# A nanobody against a thioesterase domain-containing protein

The target is a thioesterase domain-containing protein from Betaproteobacteria: MLGAMLDDVTAVLVTATLEPGAFCATLSLNTSFLAPAGVGTLNGRASFERRGANICNVRGEIWQGDTLVASAAAVCMVRRPRQAAAQVRPDR

The starting nanobody, numbered sequentially rather than by an antibody scheme: QVQLQESGGGLVQPGGSLRLSCAASGTIDPYALLGWYRQAPGKERELVASIKGKHPVAYAESVEGRFTISRDNVKNTLYLQMNSLKPEDTAMYYCRDDDLGSWGQGTQVTVSS

Predicted complex (target, then binder):
Amino acid sequence: MLGAMLDDVTAVLVTATLEPGAFCATLSLNTSFLAPAGVGTLNGRASFERRGANICNVRGEIWQGDTLVASAAAVCMVRRPRQAAAQVRPDR
Amino acid sequence: QVQLQESGGGLVQPGGSLRLSCAASGTIDPYALLGWYRQAPGKERELVASIKGKHPVAYAESVEGRFTISRDNVKNTLYLQMNSLKPEDTAMYYCRDDDLGSWGQGTQVTVSS
Repeated sequence: MLGAMLDDVTAVLVTATLEPGAFCATLSLNTSFLAPAGVGTLNGRASFERRGANICNVRGEIWQGDTLVASAAAVCMVRRPRQAAAQVRPDR
Repeated sequence: QVQLQESGGGLVQPGGSLRLSCAASGTIDPYALLGWYRQAPGKERELVASIKGKHPVAYAESVEGRFTISRDNVKNTLYLQMNSLKPEDTAMYYCRDDDLGSWGQGTQVTVSS
């Protein structure tokens, strides 16, 4: 559950920087579970550790209030299909 | 091919509110990862908020507590409720379905006294 959220959170950060039709493909996601989550809202955050033209290293975090519940180190590959507007990403 | 159309932008004073809508031309996967993004002049596009299904995933720190993302799967519409608007929220706002790689054309939000 939290792993899938971390994958989404890191992907939307990279996506914001992309031209139309390009998308982020997660190559690896290394997660750490740091505290139990209670009832209530979780919020994801992401930041670049390194931003390359084709490969990005992204830190993802899940917070509940002031508690860091989980984090991840993601490696994302930027995919730039020739007719990207017509393509559908696998598994998403 | 599903297309997205943003609406609801406009000129508003600091402290005001706007509700942005993103209408889809067809059915969007009810579990799709959707998002609102914004780009101010001379700046890089940034994430504002994202949602998967009906569950918000992320808000940018600068909008957390002020903006709310939601969706209506029956109407195939994504929303962004923007409260307590500030001049730094001025930007072109775009919606996107990350699974389809689709972007809308954008709607301008201008916050100025």

All structures and binding outcomes below are computational predictions, and none has been measured.

## CDR2 and CDR3 along the target helix

V57Y/D99Y greatly underperforms the starting design in silico. Originally, binder V57 in CDR2 rests against target V9 and forms a main-chain hydrogen bond with target G44, while D99 in CDR3 has no stable partner. The variant has no reliable docked structure. Crowding at 57 is plausible, but the mutations cannot be separated.

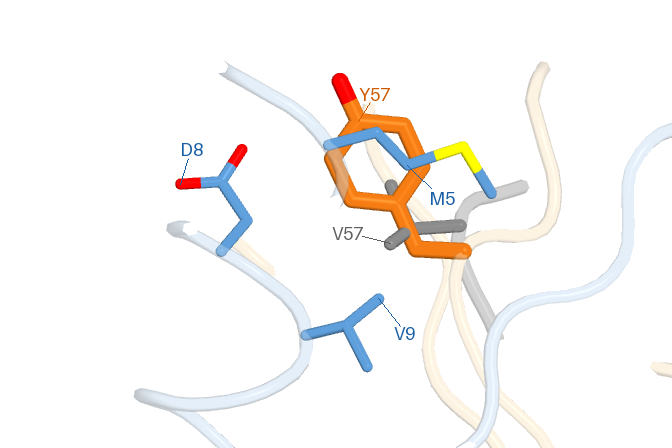
V57Y near target M5, D8 and V9, with the old side chain in gray, the new one in orange and target residues in blue. These views use one predicted model apiece and draw its polar contacts as dashes; the description keeps to bonds found in a majority of the models.

R96K improves predicted binding and becomes the reference. In CDR3, arginine lies against target T15 and hydrogen-bonds to the backbone of target A22. Lysine keeps only the T15 contact, but binder G101 gains a main-chain hydrogen bond with target G21. The slimmer side chain may let CDR3 settle closer.

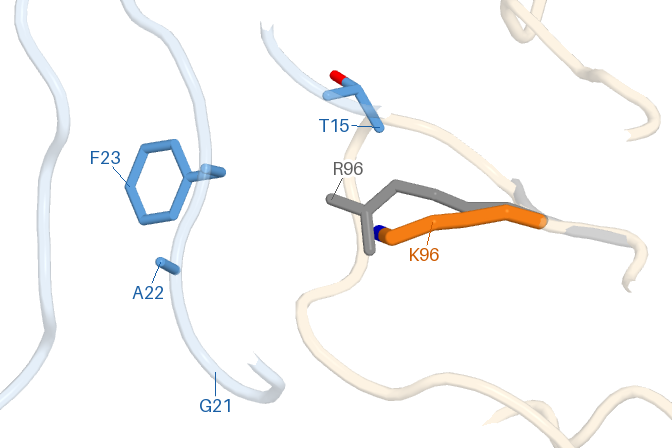
R96K with target T15, G21, A22 and F23.

With K52R/D98L, predicted affinity increases again, and both mutations are carried forward. Arginine in CDR2 preserves the lysine's salt bridge to target D8. In CDR3, the aspartate's hydrogen bond to target T15 gives way to leucine packing against target A11, V12 and T15, and binder Y37 gains a hydrogen bond to the V12 backbone. Leucine suits this largely nonpolar helix face, though either mutation could contribute.

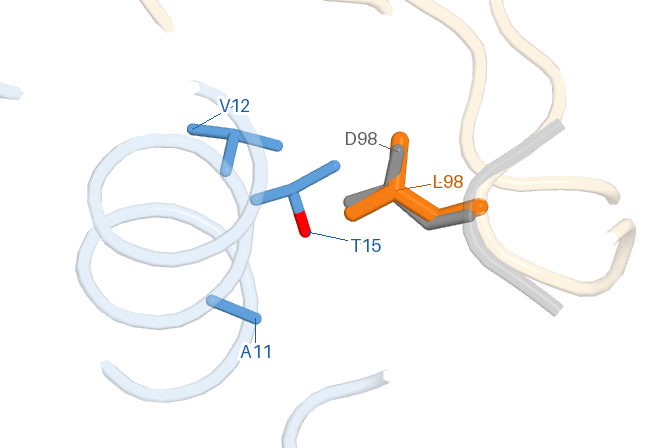
D98L with target A11, V12 and T15.

L98Y is predicted to be deleterious. Tyrosine still touches target A11 and reaches the backbone of target C24 with a hydrogen bond, but gives up V12 and T15. The new bond apparently does not repay the lost packing.

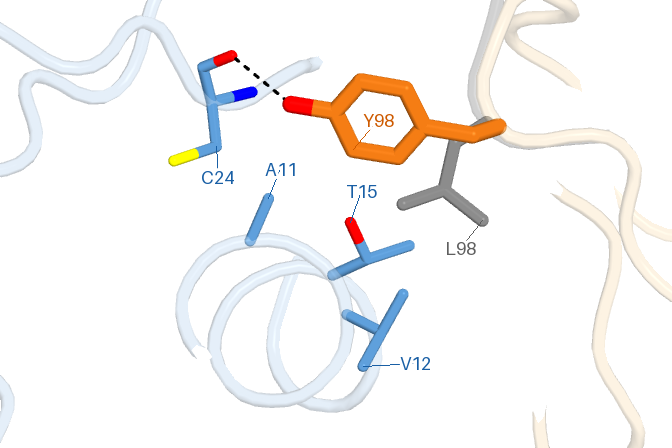
L98Y with target A11, V12, T15 and C24.

Predicted binding is sharply reduced by V57T/L98D. Threonine keeps the main-chain bond to target G44 and adds a hydrogen bond to target N43, but leaves V9, while aspartate only grazes target T15. Binder Y37 and Y59 lose their hydrogen bonds, although R52 and P56 pick up packing with target D8 and M5, respectively. Both mutations put polar groups where nonpolar contacts were, so either may be costly.

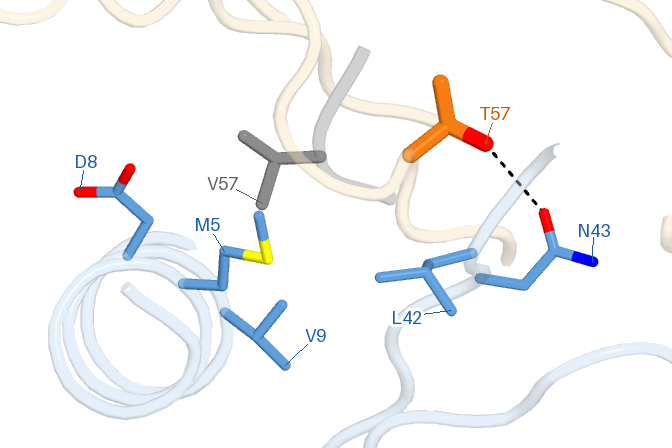
V57T with target M5, D8, V9, L42 and N43.

K96Y underperforms the reference in silico. Tyrosine contacts target T15 as lysine does, and binder E64 gains a salt bridge with target R45, but the bond from binder G101 to target G21 disappears. That bond is also absent with arginine, suggesting that bulky ends at 96 hold the loop away.

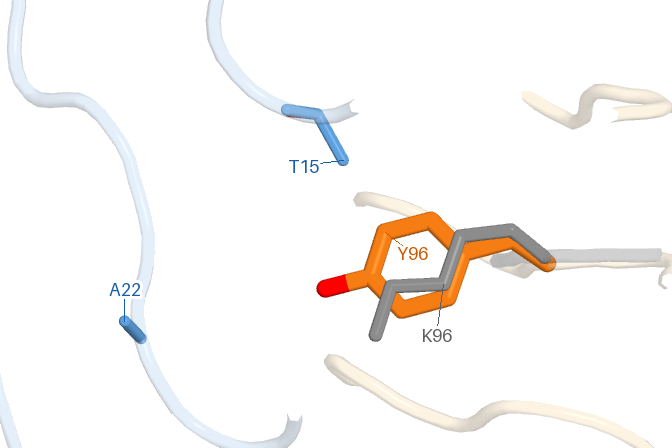
K96Y with target T15 and A22.

Predicted affinity decreases with L98R. Of the leucine's partners on the target, arginine retains only A11, and binder Y37 loses its bond to the V12 backbone. A long, charged side chain seems poorly matched to this patch.

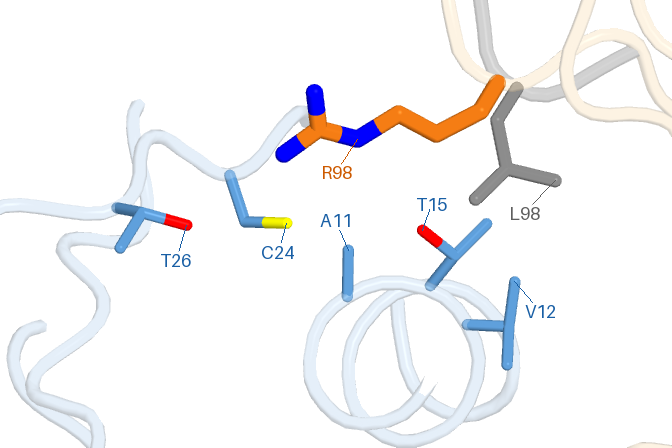
L98R with target A11, V12, T15, C24 and T26.

L98M leaves predicted binding essentially unchanged, and leucine stays. Methionine lets go of target A11 but covers V12 and T15, which tyrosine and arginine both abandon. Nonpolar contact with those residues appears to be what matters here.

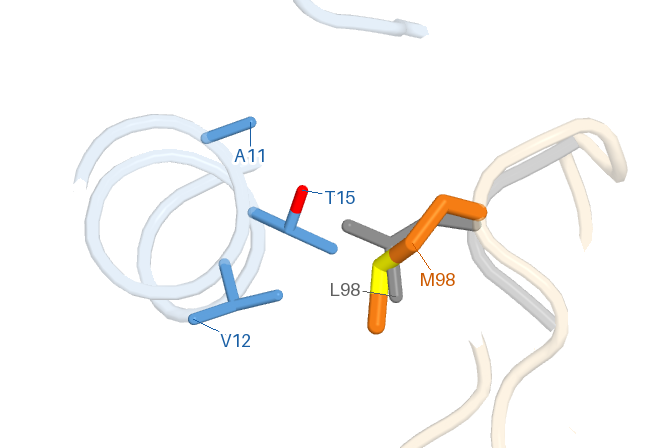
L98M with target A11, V12 and T15.

P56Y is predicted to be strongly deleterious. This CDR2 proline only brushes target L42, whereas tyrosine lies against target M1. Binder R52 gains packing with target D8, but binder V57, G101 and W103 lose their contacts with target V9, G21 and P20, respectively. Such scattered losses suggest that the whole nanobody shifts, perhaps because proline was holding CDR2 in shape.

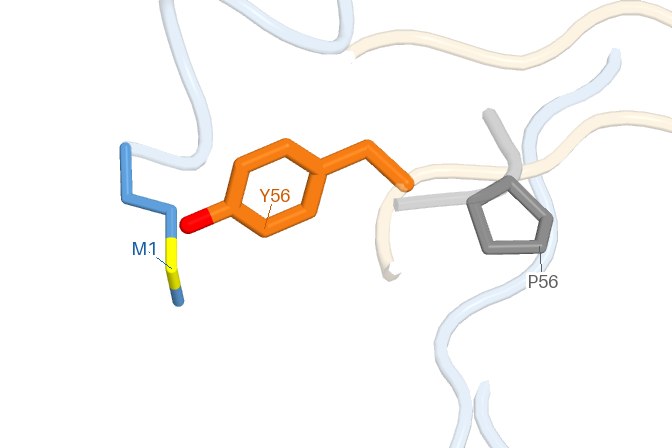
P56Y with target M1.

V57N/K96T falls far below the reference in silico. Asparagine keeps the main-chain bond to target G44 without the valine's V9 packing, and threonine makes no lasting contact where lysine reached target T15. Binder S50 also loses target V12, and binder L98 loses target A11. The hold on the helix loosens at several points, with neither mutation isolated as the cause.

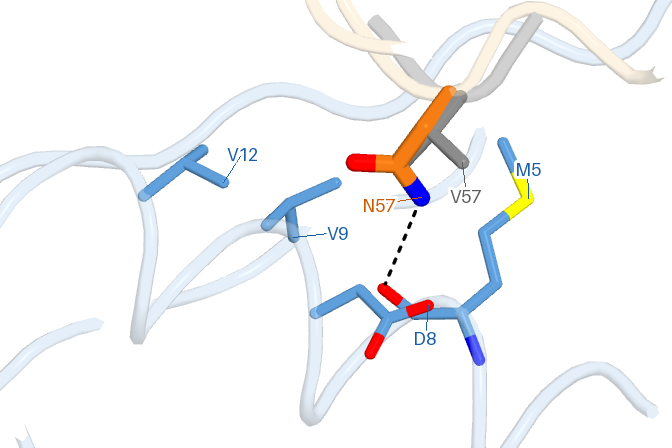
V57N with target M5, D8, V9 and V12.

## CDR1 and CDR2 around target D8 and V12

L33Y greatly reduces predicted binding. The CDR1 leucine sits against target D8 and V12, whereas the tyrosine variant yields no dependable model of the complex. The ring may be too large for the space beside the helix.

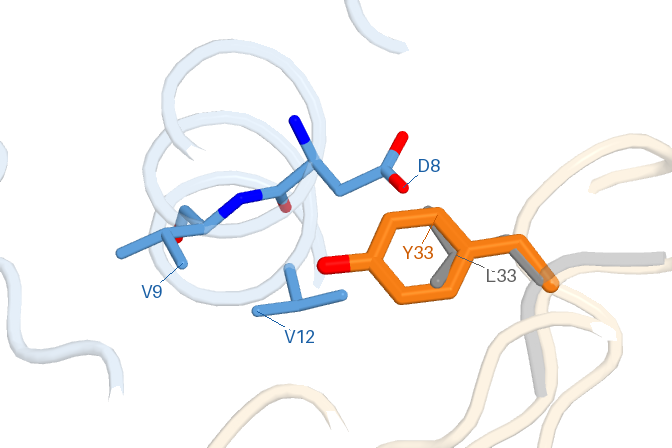
L33Y, overlaid on the reference pose, with target D8, V9 and V12.

Predicted affinity drops steeply with R52Q. Arginine forms a salt bridge to target D8 that neutral glutamine cannot make, and the variant's placement is uncertain. Since lysine also forms this bridge, positive charge is the likely requirement.

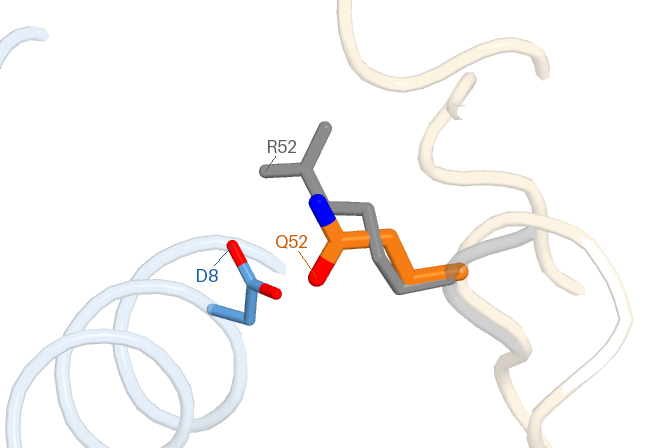
R52Q, overlaid on the reference pose, with target D8.

L33Y/Y59S underperforms by a wide margin in silico. In the reference, binder L33 contacts target D8 and V12, and the backbone of Y59 in CDR2 hydrogen-bonds to target N43. The variant cannot be positioned with confidence. L33Y does the same alone, so little can be inferred about serine at 59.

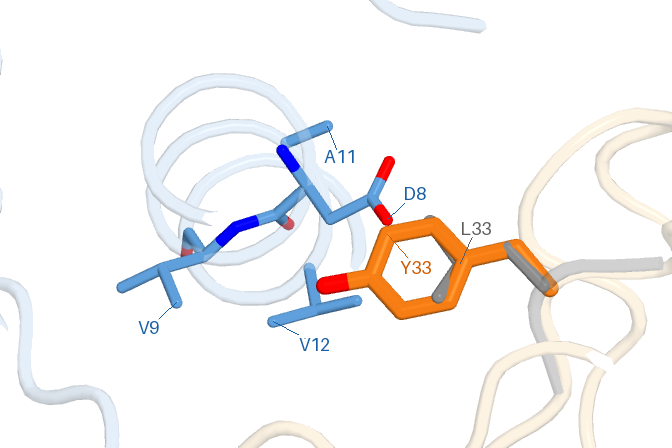
L33Y, overlaid on the reference pose, with target D8, V9, A11 and V12.

For R52K/L100E, predicted binding is reduced. Lysine maintains the salt bridge to target D8 and also packs against it, while neither leucine nor glutamate at CDR3 position 100 engages the target consistently. Binder W103 loses contact with target P20. The local contacts do not explain the decline or show which mutation causes it.

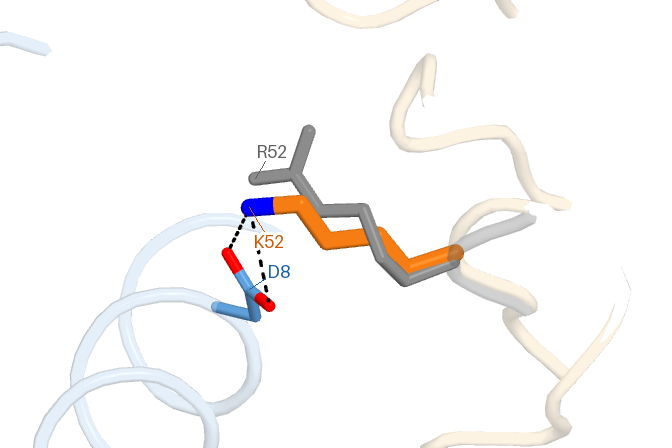
R52K with target D8.

V57K is predicted to be highly deleterious. Valine provides packing against target V9 and the main-chain bond to target G44, but with lysine no trustworthy complex emerges. Every replacement tried here is more polar than valine and belongs to a variant that fares much worse, consistent with a compact, nonpolar site. Only lysine is tested alone.

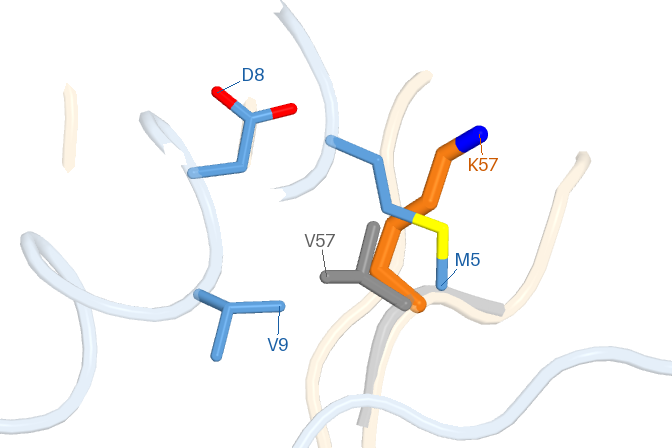
V57K, overlaid on the reference pose, with target M5, D8 and V9.

## CDR3 and the target's C-terminal segment

G101L outperforms the reference in silico and replaces it. Glycine offers only its main-chain bond to target G21. Leucine keeps this, adds another to target Q87, and nestles among target G21, F23, A86, Q87, V88 and R89. Binder D99 now forms a main-chain bond with target R89, along with packing and a salt bridge to target R92. The added nonpolar side chain seems to give the target's C-terminal segment a surface to settle on.

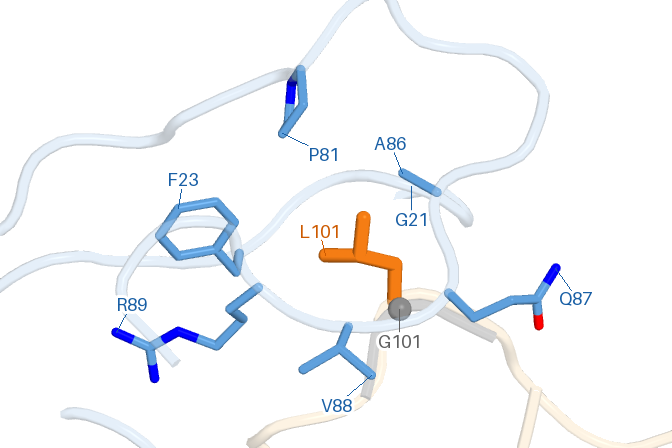
G101L with target G21, F23, P81, A86, Q87, V88 and R89.

## Helix contacts and the interface edges

On the new reference, L33Y causes a large decrease in predicted affinity. The leucine's packing against target D8 and V12 again gives way to an unreliable pose. The extra CDR3 contacts apparently cannot compensate for tyrosine here.

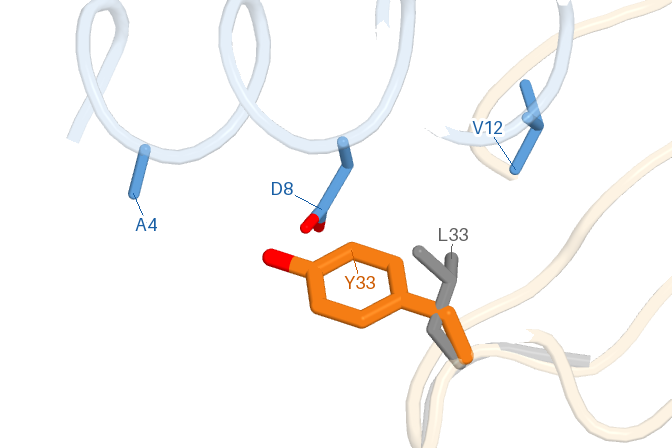
L33Y, overlaid on the reference pose, with target A4, D8 and V12.

D99N is predicted to be neutral, so aspartate is retained. Asparagine preserves the main-chain bond to target R89 but loses the packing and salt bridge with R92. That ion pair involves the last residue of the target sequence and may be too exposed or mobile to add much.

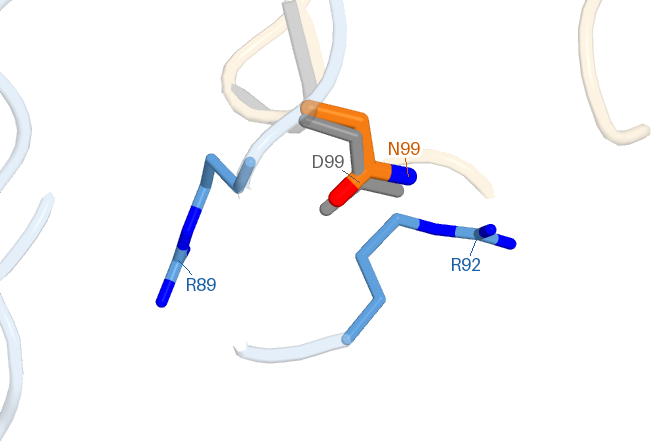
D99N with target R89 and R92.

Predicted binding is about the same with Y59T, and the reference stands. Threonine keeps the hydrogen bond to target N43, and binder V57 gains contact with target D8. Because the N43 bond comes from the binder's backbone, the aromatic ring appears dispensable.

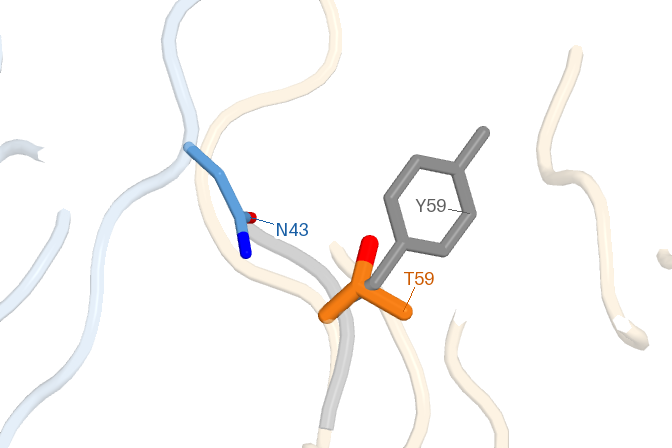
Y59T with target N43.

## The complex as a whole

The best design is K52R/D98L/R96K/G101L, which far outperforms the starting nanobody in silico and has a confidently predicted interface: QVQLQESGGGLVQPGGSLRLSCAASGTIDPYALLGWYRQAPGKERELVASIRGKHPVAYAESVEGRFTISRDNVKNTLYLQMNSLKPEDTAMYYCKDLDLLSWGQGTQVTVSS

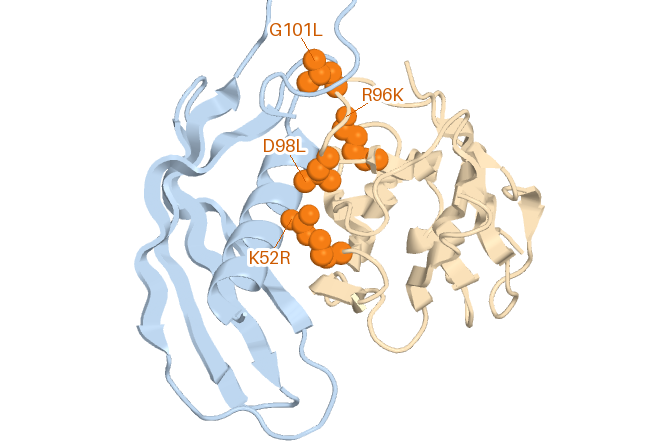
The final complex, with the target in pale blue, the binder in pale orange and the side chains that differ from the start as orange spheres.

The predictions favor close nonpolar packing along the target helix from D8 to A16. On the binder, that means leucine at 33, valine at 57, and leucine or methionine at 98, supported by framework Y37 and L47. Target D8 calls for a positive charge at binder 52, with arginine in the best design. Lysine is preferred at binder 96 beside target T15, and leucine at 101 adds packing with target G21, F23 and the C-terminal segment.

Binder positions 59 and 99 hydrogen-bond through their backbones and tolerate threonine and asparagine, respectively. The substitutions to avoid, according to the predictions, are tyrosine at 33, 56, 96 or 98, arginine at 98, glutamine at 52, and lysine, or probably any polar side chain, at 57. Trading helix packing for an extra hydrogen bond is not favored in these variants.